# Recasting a helical minibinder on the face of a HigA-family antidote protein

The target is an addiction module antidote protein of the HigA family, from Verrucomicrobiae; such antidotes typically neutralise a partner toxin. The binder, an 85-residue helical minibinder, covers a target surface built mostly from helices, where greasy patches lie among acidic and basic side chains. Both the structures and the binding outcomes described here were computed from predicted interfaces; none has been measured.

Target sequence: MNLKTNPAAGLIHDELEARGIAASRAAEGMHIPRSRLSDIFGGRKGVSVDTALRIERYLGISASLLMRLQADFDLSKATREKGAELKRTIKPLTV

Starting binder sequence: SEEAEKLLKRRSEDSKRLGRIAKRGIEVLQEIIEEDDDPELREDARELAEDVLEEFDEIAENNPDVEEEKEELHELFREILKKLQ

Modelled complex:
Amino acid sequence: MNLKTNPAAGLIHDELEARGIAASRAAEGMHIPRSRLSDIFGGRKGVSVDTALRIERYLGISASLLMRLQADFDLSKATREKGAELKRTIKPLTV
Amino acid sequence: SEEAEKLLKRRSEDSKRLGRIAKRGIEVLQEIIEEDDDPELREDARELAEDVLEEFDEIAENNPDVEEEKEELHELFREILKKLQ
Repeated sequence: MNLKTNPAAGLIHDELEARGIAASRAAEGMHIPRSRLSDIFGGRKGVSVDTALRIERYLGISASLLMRLQADFDLSKATREKGAELKRTIKPLTV
Repeated sequence: SEEAEKLLKRRSEDSKRLGRIAKRGIEVLQEIIEEDDDPELREDARELAEDVLEEFDEIAENNPDVEEEKEELHELFREILKKLQ
């Protein structure tokens, strides 16, 4: 079964939930707009590097881990959805 | 004891934290193992697995009481790494 949501967003949500911290309070503590976490959890936005660094400072989750979770998820999804078309339409540069 | 209760709570929280990180890592790694044979994506997945292992090590370094669970997770992720070859 394919992943439905960005696992970086999932990990952030899991940590906030485990600690009993409302998303709005976390956004305030990280000095980001409250809508940013809502958009991340709702799948409308990815996690930017700036947001990952703020989350690392606030929650202790490695920013590198967050970004790598997201990158691999995005690549796997994009490869599944677009891979065949890209192989048909873009030829590798020779030598 | 109050000290014993604090230790058990910390151990329980760190054990759950290990589990949450493992869950999200495995979700991505399993998807790549099952759905993708792109060598670059598989190399990126190996790097993710190494980052997950490093996070486990940091948690256990700060709380030796979860060392055995960390070792079990290391064994699990070593098997995942073999599947990414």

In the starting model, two binder helices lay against the target. On helix 1, R20 paired with target E15 and R24 with target D14, while I21 and V28 packed against L11 and P7, and E31 paired with R80. On helix 2, L41 covered L75 and S76, L48 lay over R68, L69 and D72, E47 and D51 paired with R68, and E55 rested on L65. D44 sat close to D72, an acid facing an acid.

## R24M, A45F and E55D

The first variant changed three binder positions. R24, on helix 1, packed against target P7, G10 and L11 and formed a salt bridge with D14. On helix 2, A45 lay at the edge of D72 and E55 rested on L65. The variant came out far behind the starting design in the prediction, which remained the parent sequence. No reliable interface was modelled, so no new contacts can be read. One plausible contributor is that methionine can neither pair with nor hydrogen-bond to D14, but the three substitutions cannot be separated.

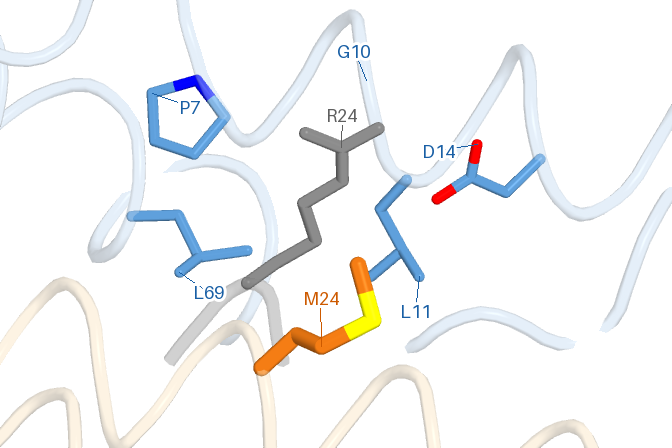
Close-up of R24M, with the variant laid onto the earlier design's pose and target residues P7, G10, L11, D14 and L69 drawn; the old side chain is gray, the new one orange and the target blue. Dashes in these pictures mark polar contacts in a single prediction; the text goes by what most predictions agree on, which may be fewer bonds.

## D36T, D44N and A45E

Here D36, in the loop between the helices, hydrogen-bonded to target S76, D44 sat near the like-charged D72, and A45 only grazed D72. Predicted binding was essentially unchanged, and the parent sequence was kept. The binder shifted in the model: T36 met M1, N44 held no steady contact, and E45 now stood near D72. The substitutions removed one acid from beside D72 and introduced another, which may be why little was gained.

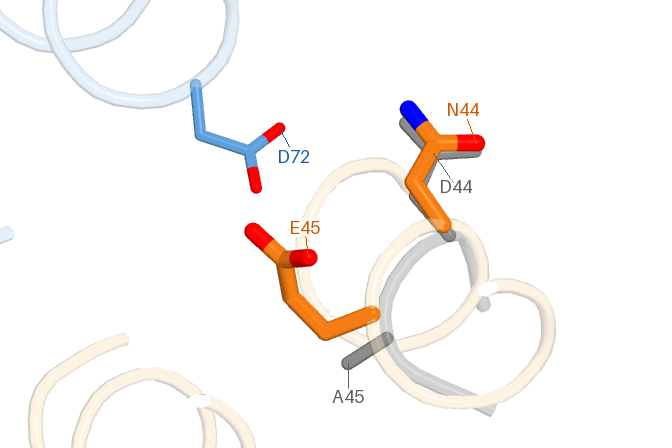
Close-up of D44N and A45E, with the old binder laid onto the new pose and target residue D72 drawn.

## E35Q

This single substitution fell near the end of helix 1, where E35 made only slight contact with target N2. The variant outperformed its parent in silico and became the new parent sequence, so Q35 was carried forward. Q35 hydrogen-bonded to S76 and R80 and packed against R80, while D36 lost its bond to S76 and E27 its contact with L3. The neutral amide probably suits this polar spot, since it can hydrogen-bond to both neighbours.

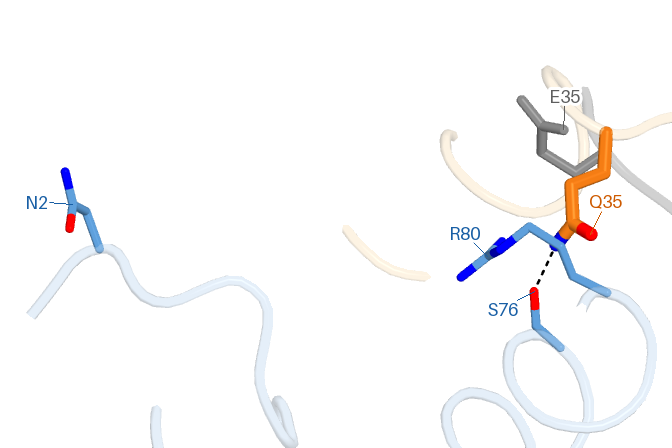
Close-up of E35Q, with target residues N2, S76 and R80 drawn.

## R20Y, R24Q and L41F

In the new parent, R20 packed on target D14 and A18 and paired with E15. R24 paired with D14, hydrogen-bonded to the backbone of G10 and lay on L11 and L69. L41 covered L75 and S76. With all three replaced, computed binding went down, and the parent sequence stood. Y20 hydrogen-bonded to E15, Q24 kept its packing on P7, G10 and L11, and F41 moved onto L75 and T79. Taking two positive charges from beside D14 and E15 is a likely cost, although binder K23 now paired with D14.

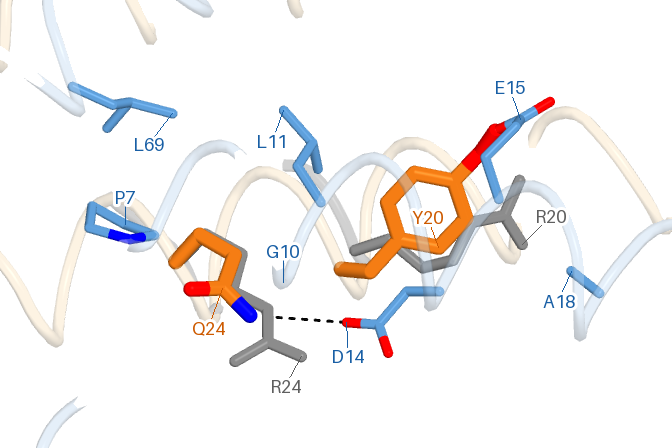
Close-up of R24Q and R20Y, with target residues P7, G10, L11, D14, E15, A18 and L69 drawn.

## R24K, L48F and E55L

This variant kept a positive charge at position 24 but altered two helix 2 residues as well: L48, which packed on target R68, L69 and D72, and E55, which lay on L65. It was strongly inferior by the score, leaving the parent sequence unchanged. The model gave no dependable interface. Keeping a positive charge at position 24 was evidently not enough in this combination, and the cause cannot be assigned to any one substitution.

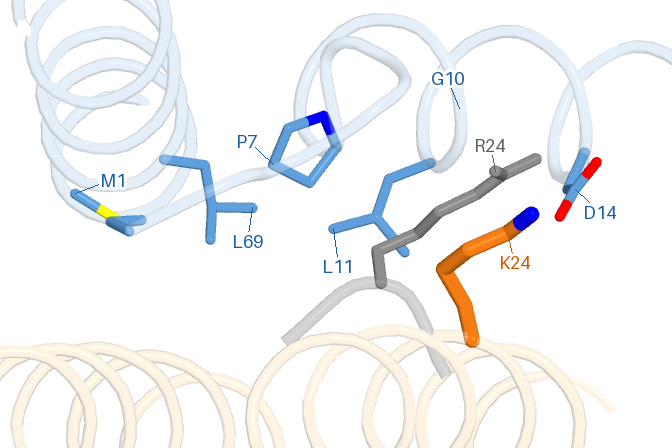
Close-up of R24K, with target residues M1, P7, G10, L11, D14 and L69 drawn.

## E31S, L41H and V52M

E31, on helix 1, formed a salt bridge with target R80. L41 packed on L75 and S76, and V52 lay at the margin of L65. The variant underperformed in silico and was not carried forward. S31 only brushed L3, H41 hydrogen-bonded to T79 while packing on it and L75, and M52 was no better placed than valine. Serine is short and uncharged, so it probably could not make up for the lost pairing with R80.

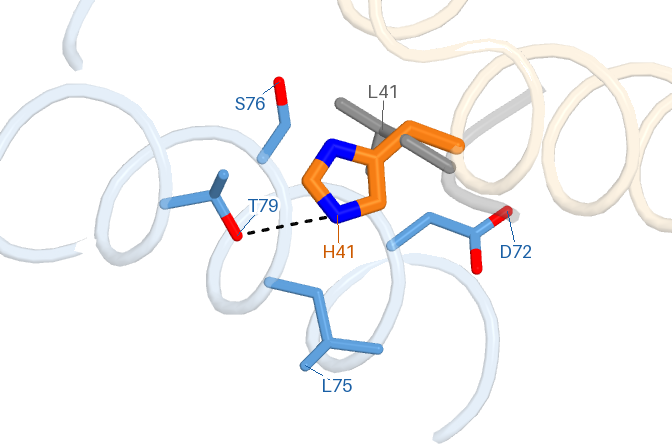
Close-up of L41H, with target residues D72, L75, S76 and T79 drawn.

## E27L

E27, on helix 1, made only marginal contact with target P7. Replacing it with leucine, and nothing else, reduced predicted binding sharply, so E27 was retained. The binder shifted in the model and L27 found no steady partner. R20 lost its packing on D14, I21 its packing on L11, and R24 its hydrogen bond to the backbone of G10. The loss goes with the displaced pose, but the contacts do not show why leucine caused it.

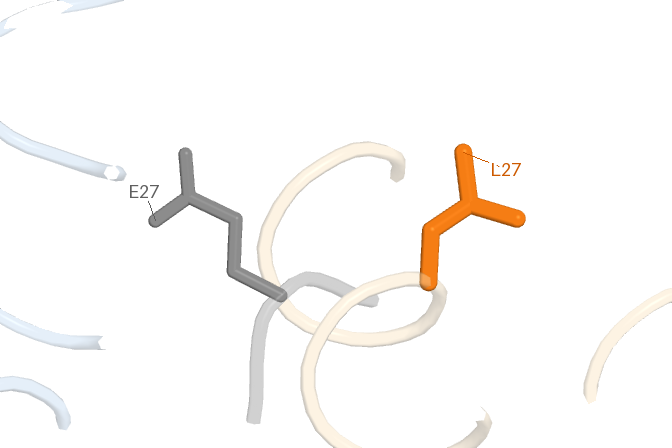
Close-up of E27L, with the old binder laid onto the new pose and no target residue close enough to be drawn.

## E27L, V28T and L41Y

The same leucine was next combined with changes at V28, which packed on target P7 and D72, and at L41, which covered L75 and S76. This variant too fell far behind in the prediction, and the parent sequence remained. No trustworthy interface was modelled. E27L had been harmful alone and may account for much of the drop; the effects of V28T and L41Y remain unknown.

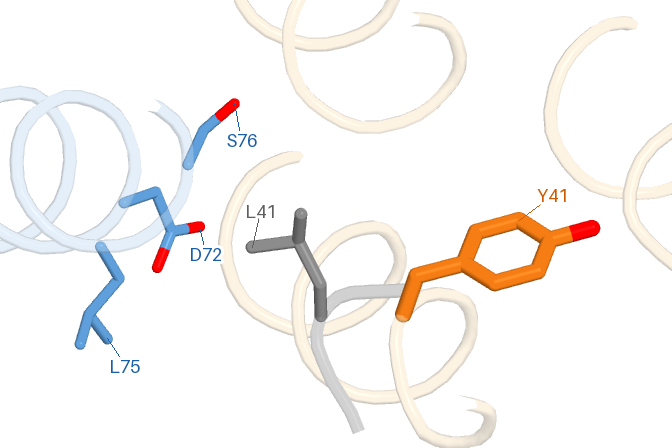
Close-up of L41Y, with the variant laid onto the earlier design's pose and target residues D72, L75 and S76 drawn.

## R24H, D44H and L48I

Three contact positions changed together: R24, paired with target D14; D44, close to the like-charged D72; and L48, packed on R68, L69 and D72. Computed binding fell steeply, and none of the substitutions was kept. With no reliable interface in the model, the contacts offer no explanation, and the blame cannot be divided.

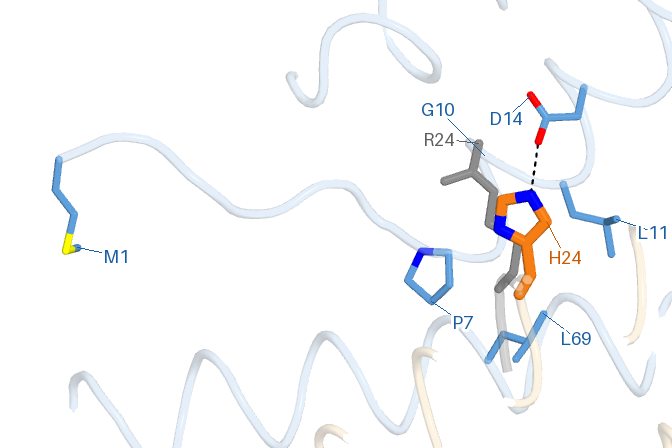
Close-up of R24H, with target residues M1, P7, G10, L11, D14 and L69 drawn.

## E55D

E55, on helix 2, packed against target L65. Aspartate keeps the negative charge on a shorter side chain. On its own, this substitution came out behind in the prediction, so glutamate stayed. D55 had only marginal contact with S62 and L65. Because the charge was preserved, the lost reach is the likelier reason.

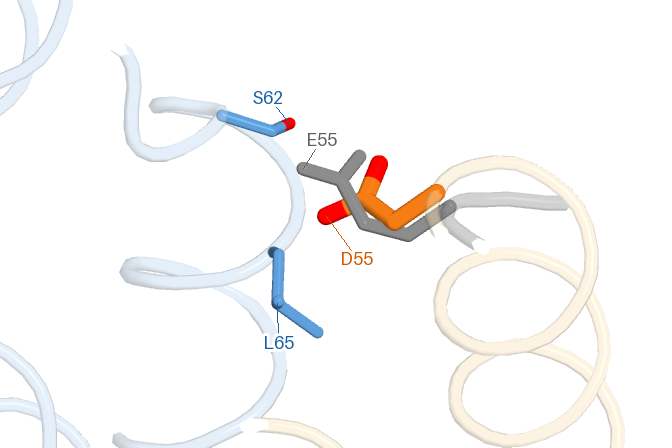
Close-up of E55D, with target residues S62 and L65 drawn.

## E13R, R20I and V28Y

E13 had no steady target contact, whereas R20 paired with target E15 and packed on D14 and A18, and V28 packed on P7 and D72. The triple variant was inferior by the score, and the parent sequence held. The pose shifted. R13 grazed the like-charged R19, I20 lay on L11 and D14, and Y28 packed on P7 and hydrogen-bonded to the backbone of D72. Isoleucine cannot pair with E15, a likely cost, though binder R17 took up that pairing in the new pose.

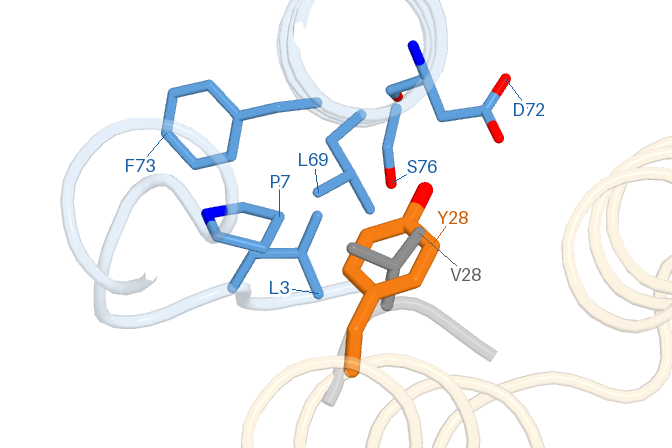
Close-up of V28Y, with target residues L3, P7, L69, D72, F73 and S76 drawn.

## R20K, L48Y and D51W

R20 again began paired with target E15. L48 packed on R68, L69 and D72, and D51 formed a salt bridge with R68. The variant was predicted to be much weaker than the parent sequence, which was retained. It yielded no dependable interface. Tryptophan cannot replace the charge pairing of D51 with R68, a possible contributor, but the three substitutions were not tested apart.

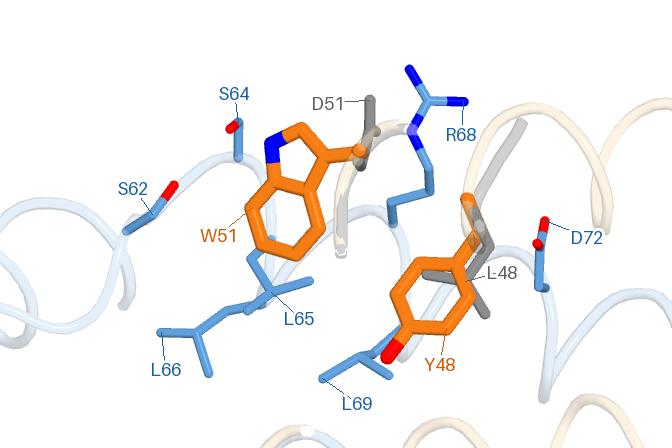
Close-up of D51W and L48Y, with the variant laid onto the earlier design's pose and target residues S62, S64, L65, L66, R68, L69 and D72 drawn.

## E31L, D44E and E58K

E31 formed a salt bridge with target R80, D44 sat near D72, and E58, further along helix 2, touched nothing steadily. Together the substitutions were superior by the score, and all three were carried forward. L31 packed on F73, E44 reached R68 while remaining near D72, and K58 hydrogen-bonded to S62. The new contacts plausibly outweighed the lost pairing with R80, but the gain belongs to the set.

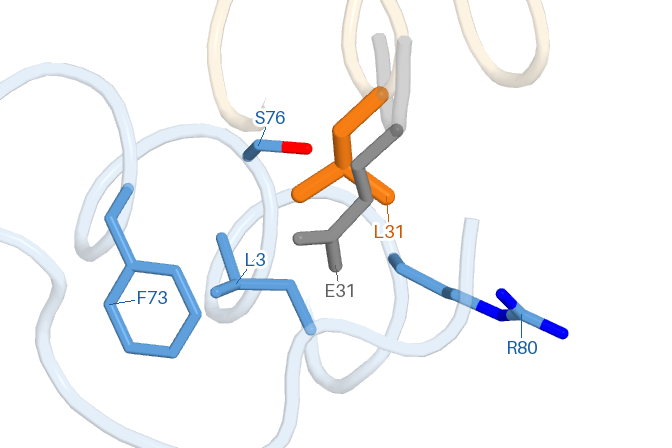
Close-up of E31L, with target residues L3, F73, S76 and R80 drawn.

## R24Y, D38N and E44R

R24 still paired with target D14 and packed on G10, L11 and L69. D38, in the loop, only grazed T79, and E44 paired with R68 while facing the like-charged D72. Predicted binding improved again, and all three substitutions entered the parent sequence. Y24 packed on P7, G10, L11 and D14 and hydrogen-bonded to D14 and the backbone of G10. R44 formed a salt bridge with D72 and packed on L75, while N38 changed little. Turning an acid-acid encounter into an opposite-charge pair is a plausible source of the gain, alongside the new tyrosine contacts.

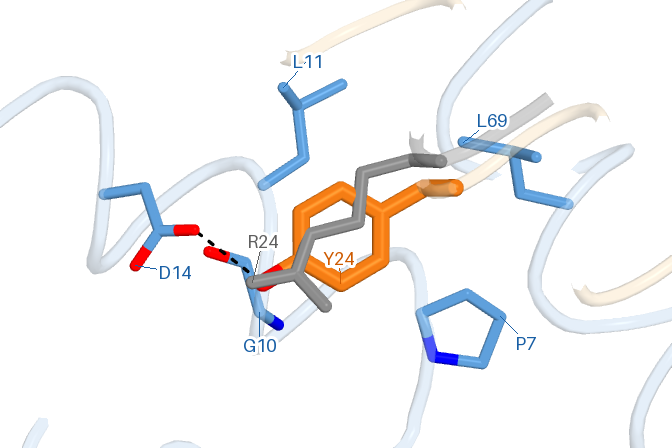
Close-up of R24Y, with target residues P7, G10, L11, D14 and L69 drawn.

## S15A

S15, on helix 1, had no steady contact with the target, and neither did the alanine that replaced it. Computed binding stayed level, and serine was retained. A small change away from the interface would be expected to matter little.

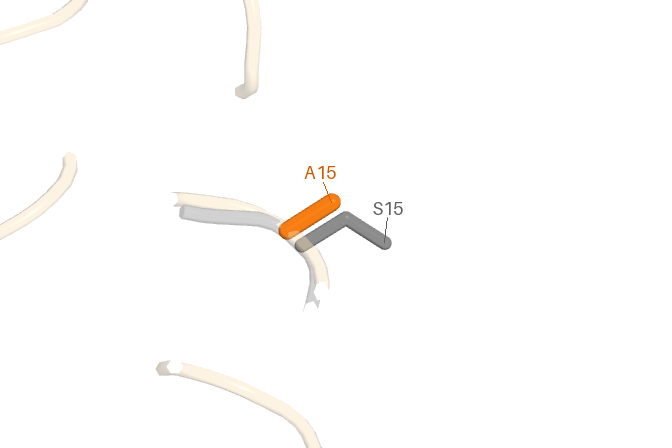
Close-up of S15A, with no target residue close enough to be drawn.

## E2T, R17L and E27Q

R17 paired with target E15 but lay close to the like-charged R19; E2 and E27 had no steady contacts. The variant matched its parent in the prediction and was not adopted. L17 packed on E15 and I61, T2 touched nothing, and Q27 grazed M1 and L3. Binder E55 and R44 gained hydrogen bonds to S62 and S76, but L41 lost its packing on L75, S76 and T79. These gains and losses may have offset one another.

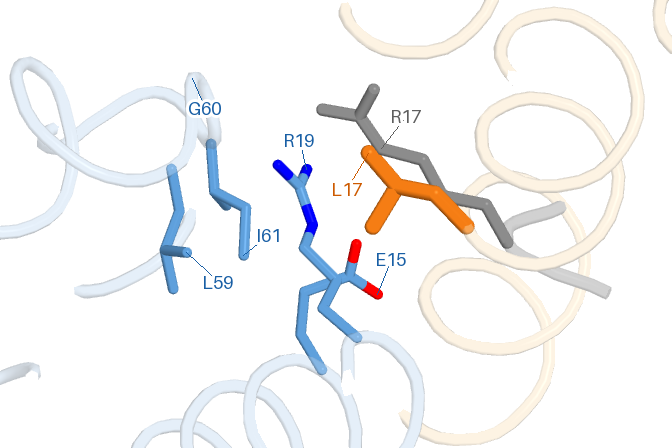
Close-up of R17L, with target residues E15, R19, L59, G60 and I61 drawn.

## E27Q, Q30G and N62A

None of these three residues held a steady target contact in the parent sequence. Predicted binding was again about equal, and the parent sequence stood. Q27 grazed P7, while G30 and A62 touched nothing. Elsewhere, E55 gained contact with S62 and R17 lost its pairing with E15. With so little direct contact at the altered positions, a small effect is unsurprising.

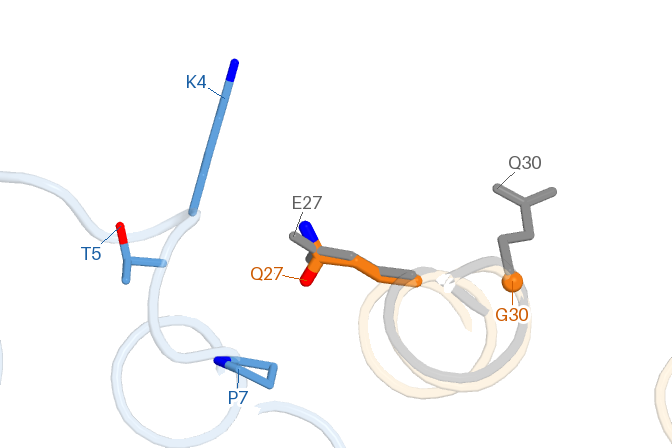
Close-up of E27Q and Q30G, with target residues K4, T5 and P7 drawn.

## The best design and what the target favors

The best design by prediction was the R24Y, D38N and E44R variant, which also carried E35Q, E31L and E58K. It ranked far ahead of the starting sequence.

Final binder sequence: SEEAEKLLKRRSEDSKRLGRIAKYGIEVLQLIIEQDDNPELRERARELAEDVLEEFDKIAENNPDVEEEKEELHELFREILKKLQ

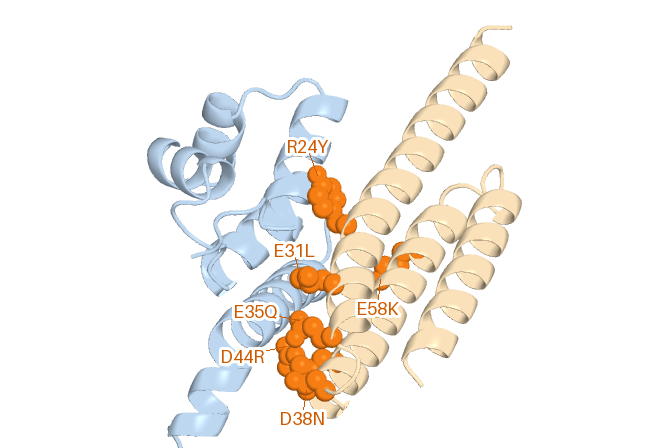
The whole final complex, with the target in pale blue, the binder in pale orange, and the side chains that differ from the start as orange spheres.

The predictions favor a binder that matches each part of this mixed surface. Near target D14 and E15, R20 is worth keeping: tyrosine, isoleucine and lysine there all appeared in losing combinations. Position 24 needs a side chain that both packs on P7, G10 and L11 and engages D14. Arginine and tyrosine did so, whereas methionine, glutamine, lysine and histidine appeared only in variants that lost.

Near D72, position 44 is best served by a positive charge, as arginine's salt bridge suggests, though it was tested only in company. E47 and D51 complement the positive charge of R68. Near S76 and R80, glutamine at position 35 has the clearest support, having improved the prediction alone. Leucine at 31 suits F73, with the caution that it arrived alongside other changes.

Leucines at 41 and 48 cover L75 and the R68–L69 patch, and every variant replacing either one lost, always with other substitutions present. E55 should keep its full length over L65, since aspartate alone was worse. Leucine at position 27 should be avoided, while glutamine there was tolerated in two combinations. Positions without steady contact, such as 15, offer little to gain.